# Changing a helical minibinder against an Achromobacter toxin

We started from an 80-residue minibinder that laid two helices across its target, a cytotoxic translational repressor from an Achromobacter toxin-antitoxin system.

The target sequence: MYVINWAKKAVRQLLKLPVSDQRRILGEVAKLEAFPAMHNIKALSQHQYGFRLRIGAYRVLFDVATAVRIIDVQEVKRRDDNTY

The starting binder: MSEEEREFERRIRYAFRQMMLFQEELREIMQRHSNGEVSEEEVEEAYRNFATAARKFLEAVASGDFEPFRRFLKRFRRRQ

On the binder's first helix, E5, F8 and E9 gathered around target V19, with E9 also hydrogen-bonding to target Q22. Binder I12 met target L26, R13 met target L15, and F16 sat among target W6, V11, L14 and L26. Farther along, binder M20 reached target K8 and V11, Q23 hydrogen-bonded to target N5, and M30 touched target V68.

On the second helix, binder Y47 and F50 covered the target's strands around V3, and E44 formed a salt bridge with target R69. Binder F57, L58 and V61 lay against the target helix carrying L26 and A30.

Every structure and outcome here was computed by a prediction model, and none was measured. Each step changed the running best and was compared with it.

## 1. F50W

The model said F50W greatly weakened the interface with the target. Binder F50 had rested on target V3 and N5, and with tryptophan there the binder could no longer be placed reliably. A larger ring may not have fitted against that strand, so we stayed with the starting design.

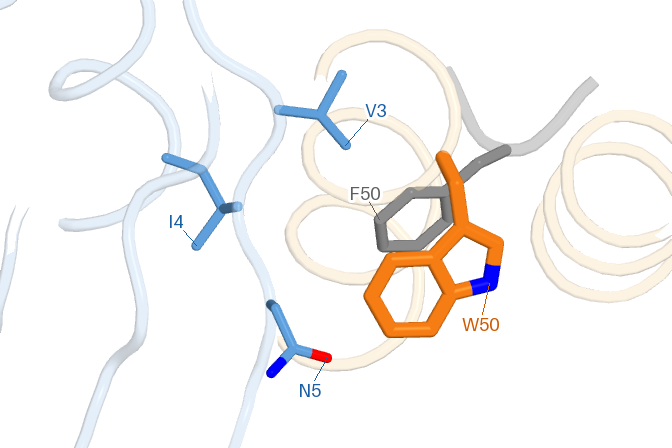
F50W near target V3, I4 and N5, with the variant laid onto the earlier pose, the old side chain gray, the new one orange and target residues blue. Here and below, any dashes link polar atoms that lie close in one sampled model; the description keeps to bonds found in a majority of the models.

## 2. F16I+M30L

With F16I+M30L engineered in, the target was predicted to find the binder a far looser partner. Binder F16 had nestled among target W6, V11, L14 and L26, while M30 had touched target V68. No dependable arrangement emerged for the variant. Isoleucine probably filled the hydrophobic patch less well than a ring, but we could not separate the two changes, and neither was kept.

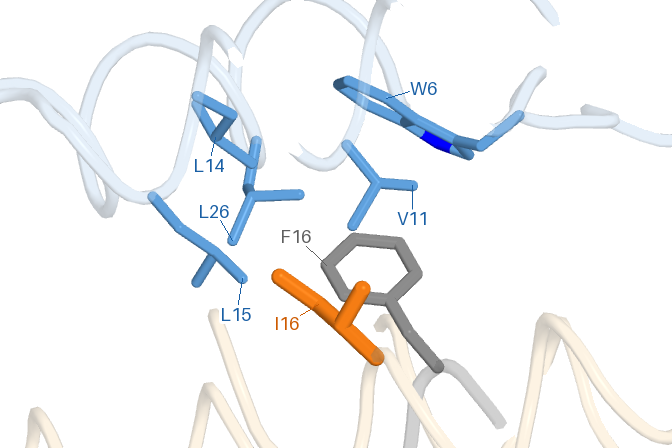
F16I beside target W6, V11, L14, L15 and L26.

## 3. R13Y

R13Y rendered the binder much less potent at binding, as predicted, and was dropped. Binder R13 had lain against target L15, and with tyrosine the model was unsure where the binder belonged. Arginine can offer a flexible stem to a leucine while keeping its charge in water, which a rigid ring perhaps could not imitate.

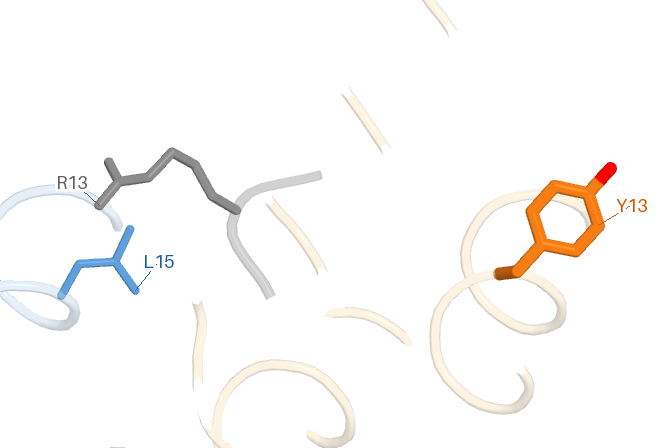
R13Y near target L15, with the variant laid onto the earlier pose.

## 4. R13Q+F50M

According to the model, R13Q+F50M left the interface far weaker. Glutamine shortened the binder side chain facing target L15, and methionine removed the ring over target V3 and N5. The complex became uncertain, and either change could have been responsible. The starting design remained the running best.

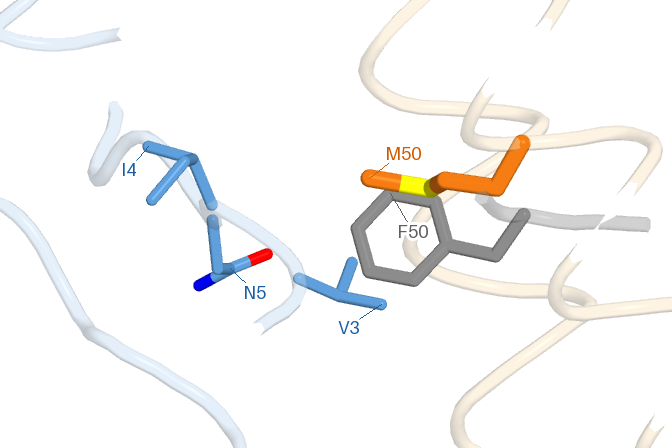
F50M beside target V3, I4 and N5.

## 5. E9M

Putting in E9M gave the target a much looser predicted partner, so we left it behind. Binder E9 had touched target V19 and hydrogen-bonded to target Q22. Methionine offered similar reach without the carboxylate, and the model found no convincing placement. This edge of the site may have suited a polar side chain.

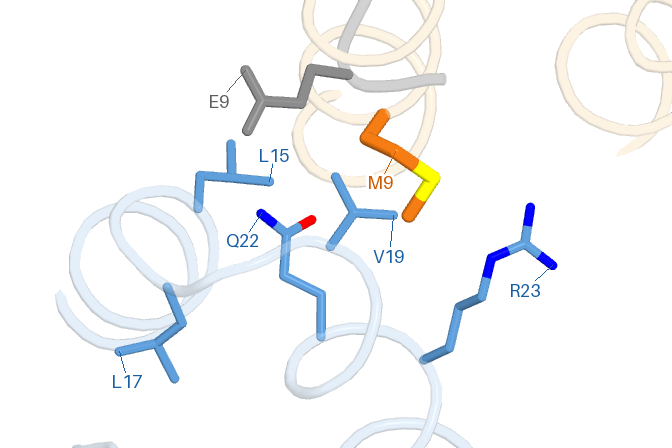
E9M near target L15, L17, V19, Q22 and R23, with the variant laid onto the earlier pose.

## 6. I12Q+Y47F

I12Q+Y47F sharply reduced the binder's expected potency, and the pair was discarded. Binder I12 had covered target L26, while Y47 had leaned on target V3 and R69 and hydrogen-bonded to the backbone of target M1, V3 and R69.

The variant docked differently, with binder Q12 just grazing target A67 and F47 moving over to target W6 and V11. Making a greasy contact polar or removing the tyrosine hydroxyl could each have upset the original arrangement.

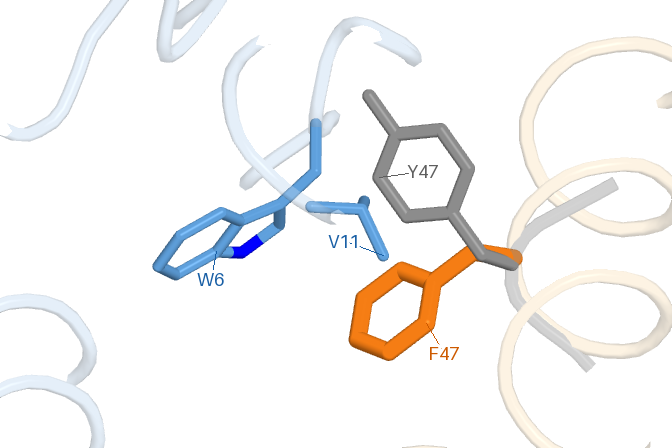
Y47F beside target W6 and V11, with the old binder laid onto the new pose.

## 7. F16L

The model judged that F16L severely weakened the interface. Leucine still met target W6 and V11, but no longer reached target L14 and L26. Elsewhere, binder E44 lost its salt bridge to target R69, and Y47 stopped leaning on that arginine. Hydrophobicity alone was apparently not enough to span this patch, so phenylalanine stayed.

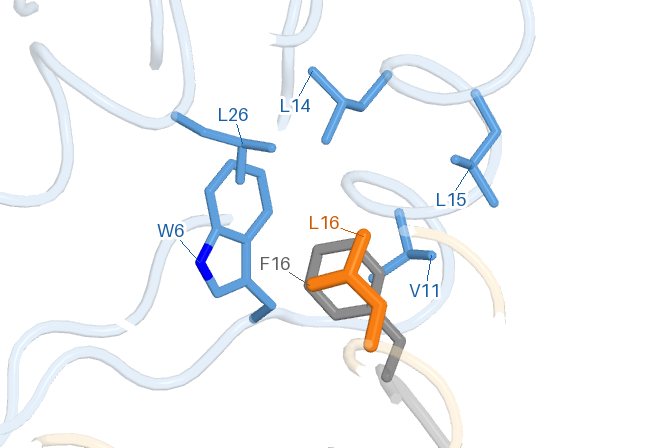
F16L among target W6, V11, L14, L15 and L26.

## 8. A54K

Once A54K was built in, the target was expected to find the binder a far looser partner. Binder A54 had only brushed target V3, yet lysine left the model unable to settle on a complex. A long, charged side chain probably had too little room beside that hydrophobic residue. We kept alanine.

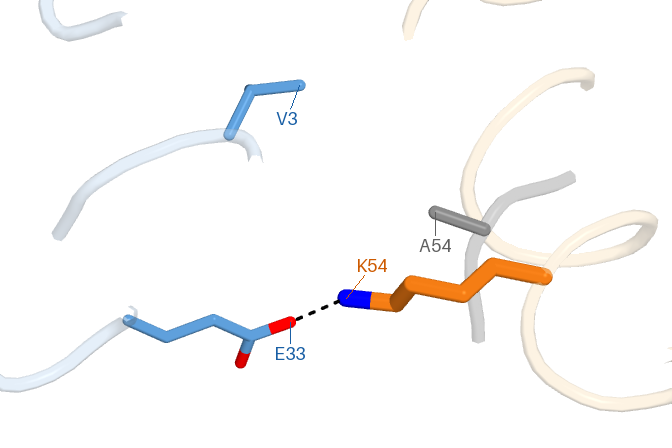
A54K near target V3 and E33.

## 9. E44R

E44R rendered the binder more potent in the prediction, and the variant became the running best. Binder E44 had formed a salt bridge with target R69, whereas the new arginine made no lasting contact with the target. Binder Y47 also stopped resting against target R69. These contacts did not explain the gain, but they suggested that the salt bridge had been dispensable.

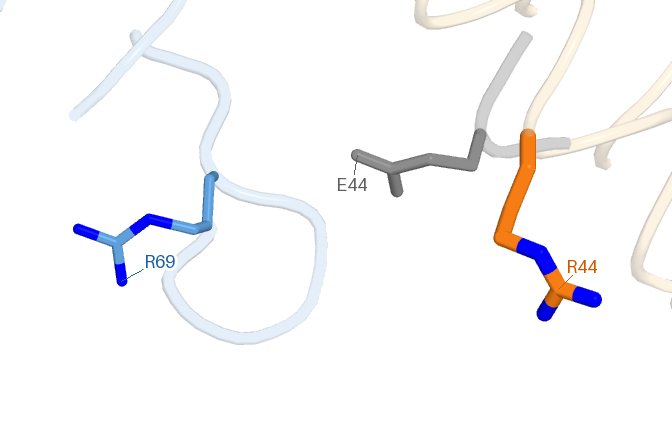
E44R near target R69.

## 10. E9L

The model said E9L, added to the E44R design, greatly weakened the interface. Where binder E9 had met target V19 and Q22, leucine left no trustworthy docking to inspect. As with methionine, a nonpolar replacement fared badly, which supported the idea of a polar preference here. Glutamate stayed.

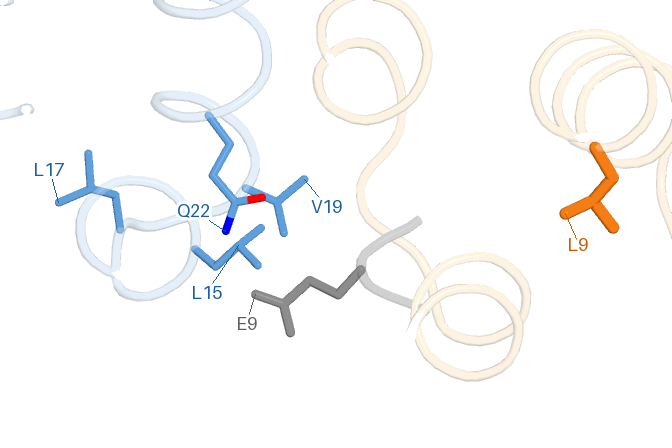
E9L near target L15, L17, V19 and Q22, with the variant laid onto the earlier pose.

## 11. M20F

With M20F engineered in, the target was predicted to find the binder a tighter partner. Phenylalanine touched the same target residues as methionine had, K8 and V11. A broad, rigid ring may have covered the valine and the lysine's hydrocarbon stem more effectively. The running best now carried E44R+M20F.

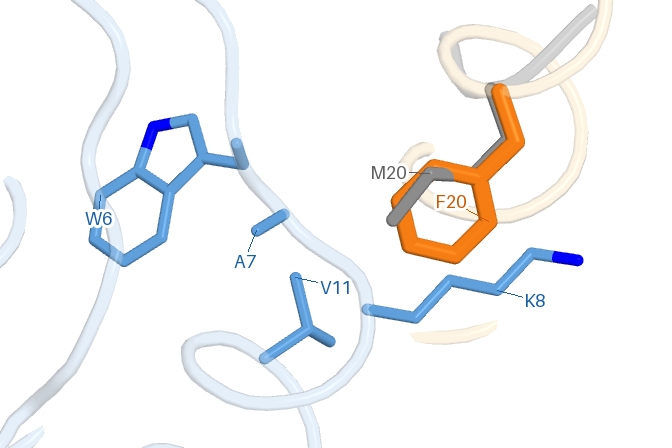
M20F beside target W6, A7, K8 and V11.

## 12. L26A+L58F

L26A+L58F raised the binder's predicted potency, and both changes joined the running best. The binder's own L26 had only skimmed target I70, and alanine made no persistent contact. At binder position 58, leucine had met target A30 and E33, while phenylalanine met target A30 and I4.

Other contacts shifted too. Binder F20 gained target W6, M30 gained target I70, and Y47 returned to target R69. Hydrogen bonds from binder E9 to target Q22 and from binder Y47 to the backbone of target V68 disappeared, as did a salt bridge from binder R55 to target E33. Better nonpolar packing may have outweighed those losses, though neither change could be credited alone.

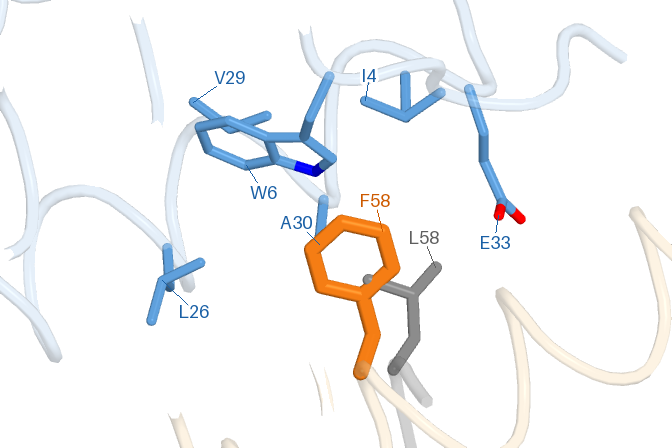
L58F among target I4, W6, L26, V29, A30 and E33.

## 13. F50Y

In the model, F50Y weakened the interface. Tyrosine stayed against target V3 and, instead of simply resting on target N5, hydrogen-bonded to it and to the backbone of target I4. Binder Y47 gained a bond to the backbone of target M1, while binder M30 lost target I70. The new bonds may not have repaid the cost of burying a hydroxyl and disturbing the packing. We kept phenylalanine.

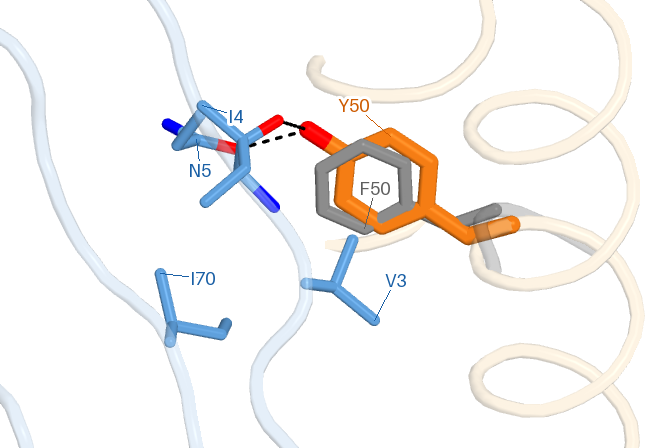
F50Y beside target V3, I4, N5 and I70.

## 14. F16N

Introducing F16N was predicted to give the target a far looser partner. The binder shifted to another orientation, and asparagine made only glancing contact with target V11 and L15. A small polar group was presumably a poor substitute for the ring among target W6, V11, L14 and L26. The running best was unchanged.

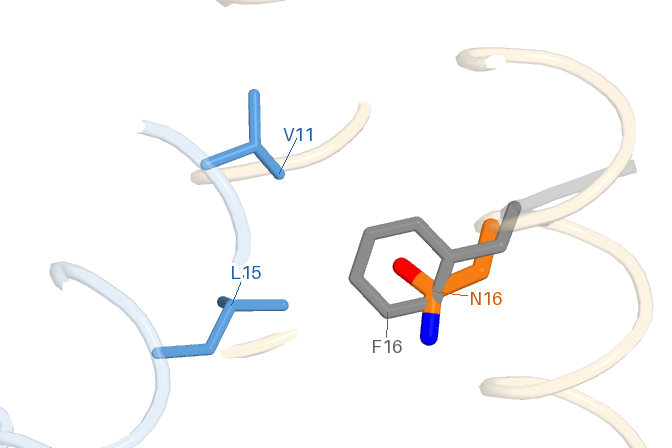
F16N near target V11 and L15, with the old binder laid onto the new pose.

## 15. A62I

A62I rendered the binder neither clearly more nor less potent in the prediction. Binder A62 had made no regular contact, and isoleucine only just reached target R23, while binder F58 picked up target L26. The position seemed too peripheral for added bulk to matter, and the change was not carried forward.

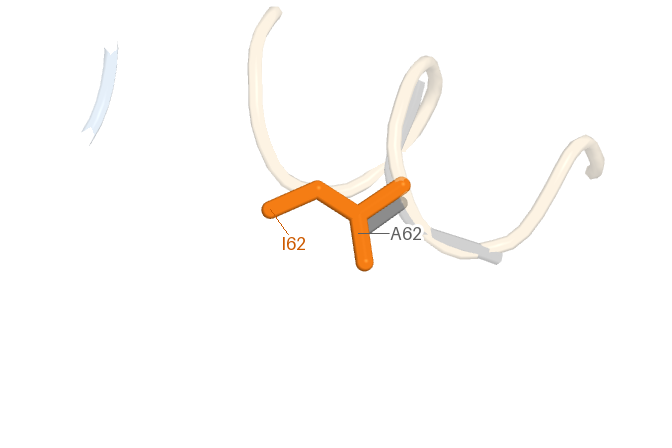
A62I, with no target residue close enough to be drawn.

## 16. E5D+E59A

The model said E5D+E59A left the interface essentially intact. Aspartate at binder position 5 still touched target V19, and position 59 stayed clear of the target with either side chain. The preserved contact fitted the similar outcome, and we kept the running best as it was.

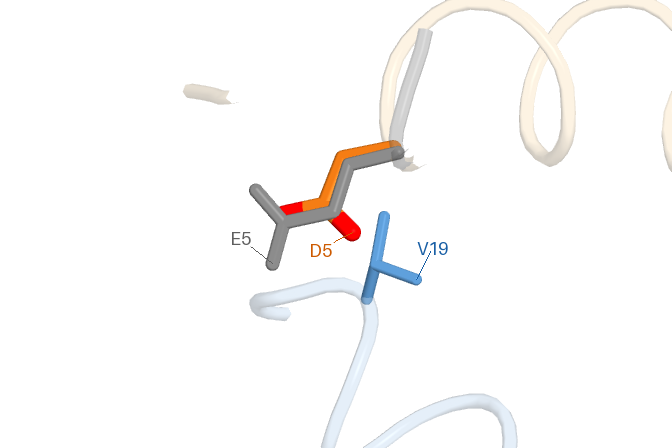
E5D beside target V19.

## 17. F20G

With F20G in place, the target was expected to find the binder a much looser partner. Binder F20 had covered target W6, K8 and V11, and glycine held none of those contacts. Removing the side chain probably exposed that surface and may also have destabilized the binder's helix. Phenylalanine stayed.

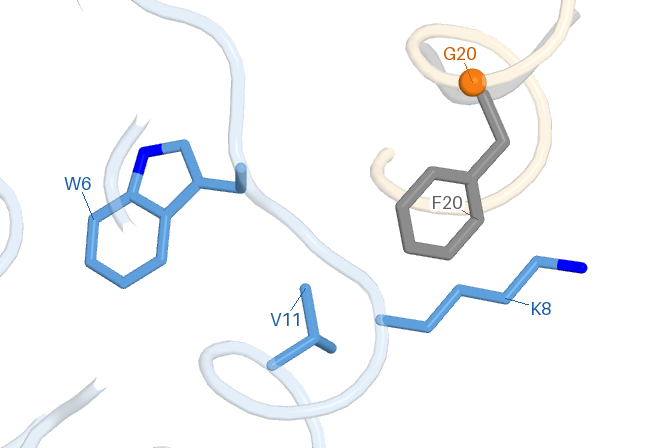
F20G near target W6, K8 and V11.

## What this target wanted from a binder

The best design overall came from step 12 and carried M20F+L26A+E44R+L58F. Its interface was modelled with confidence, and its predicted binding was far better than at the start.

Its sequence: MSEEEREFERRIRYAFRQMFLFQEEAREIMQRHSNGEVSEEEVREAYRNFATAARKFFEAVASGDFEPFRRFLKRFRRRQ

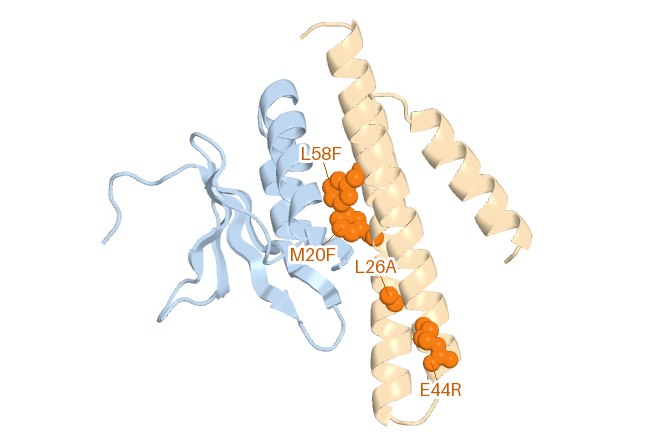
The final complex, with the target pale blue, the binder pale orange and side chains that differ from the start shown as orange spheres.

The predictions favored aromatic cover for the target's hydrophobic surface. Binder F16 spanned target W6, V11, L14 and L26, where smaller replacements fared badly, and F20 extended that cover toward target K8. Over target V3 and N5, binder position 50 preferred phenylalanine to tyrosine or tryptophan. Binder F58 joined target I4 and A30, although its benefit was seen only together with L26A. Binder I12, F57 and V61 supplied nonpolar side chains around target L26.

Among polar contacts, the best design retained hydrogen bonds from binder Q23 to target N5 and the W6 backbone, and from binder Y47 to the backbone of target R69, though neither residue was tested alone. The predictions also favored keeping binder E9 and R13 at the edge and a small residue at position 54, while positions 5, 59 and 62 tolerated the changes tried.

They argued against shrinking the central rings, putting lysine beside target V3, or making binder position 9 greasy. Nor did they reward polar contacts for their own sake: the salt bridge to target R69 was expendable, and extra hydrogen bonds at binder position 50 came with weaker predicted binding.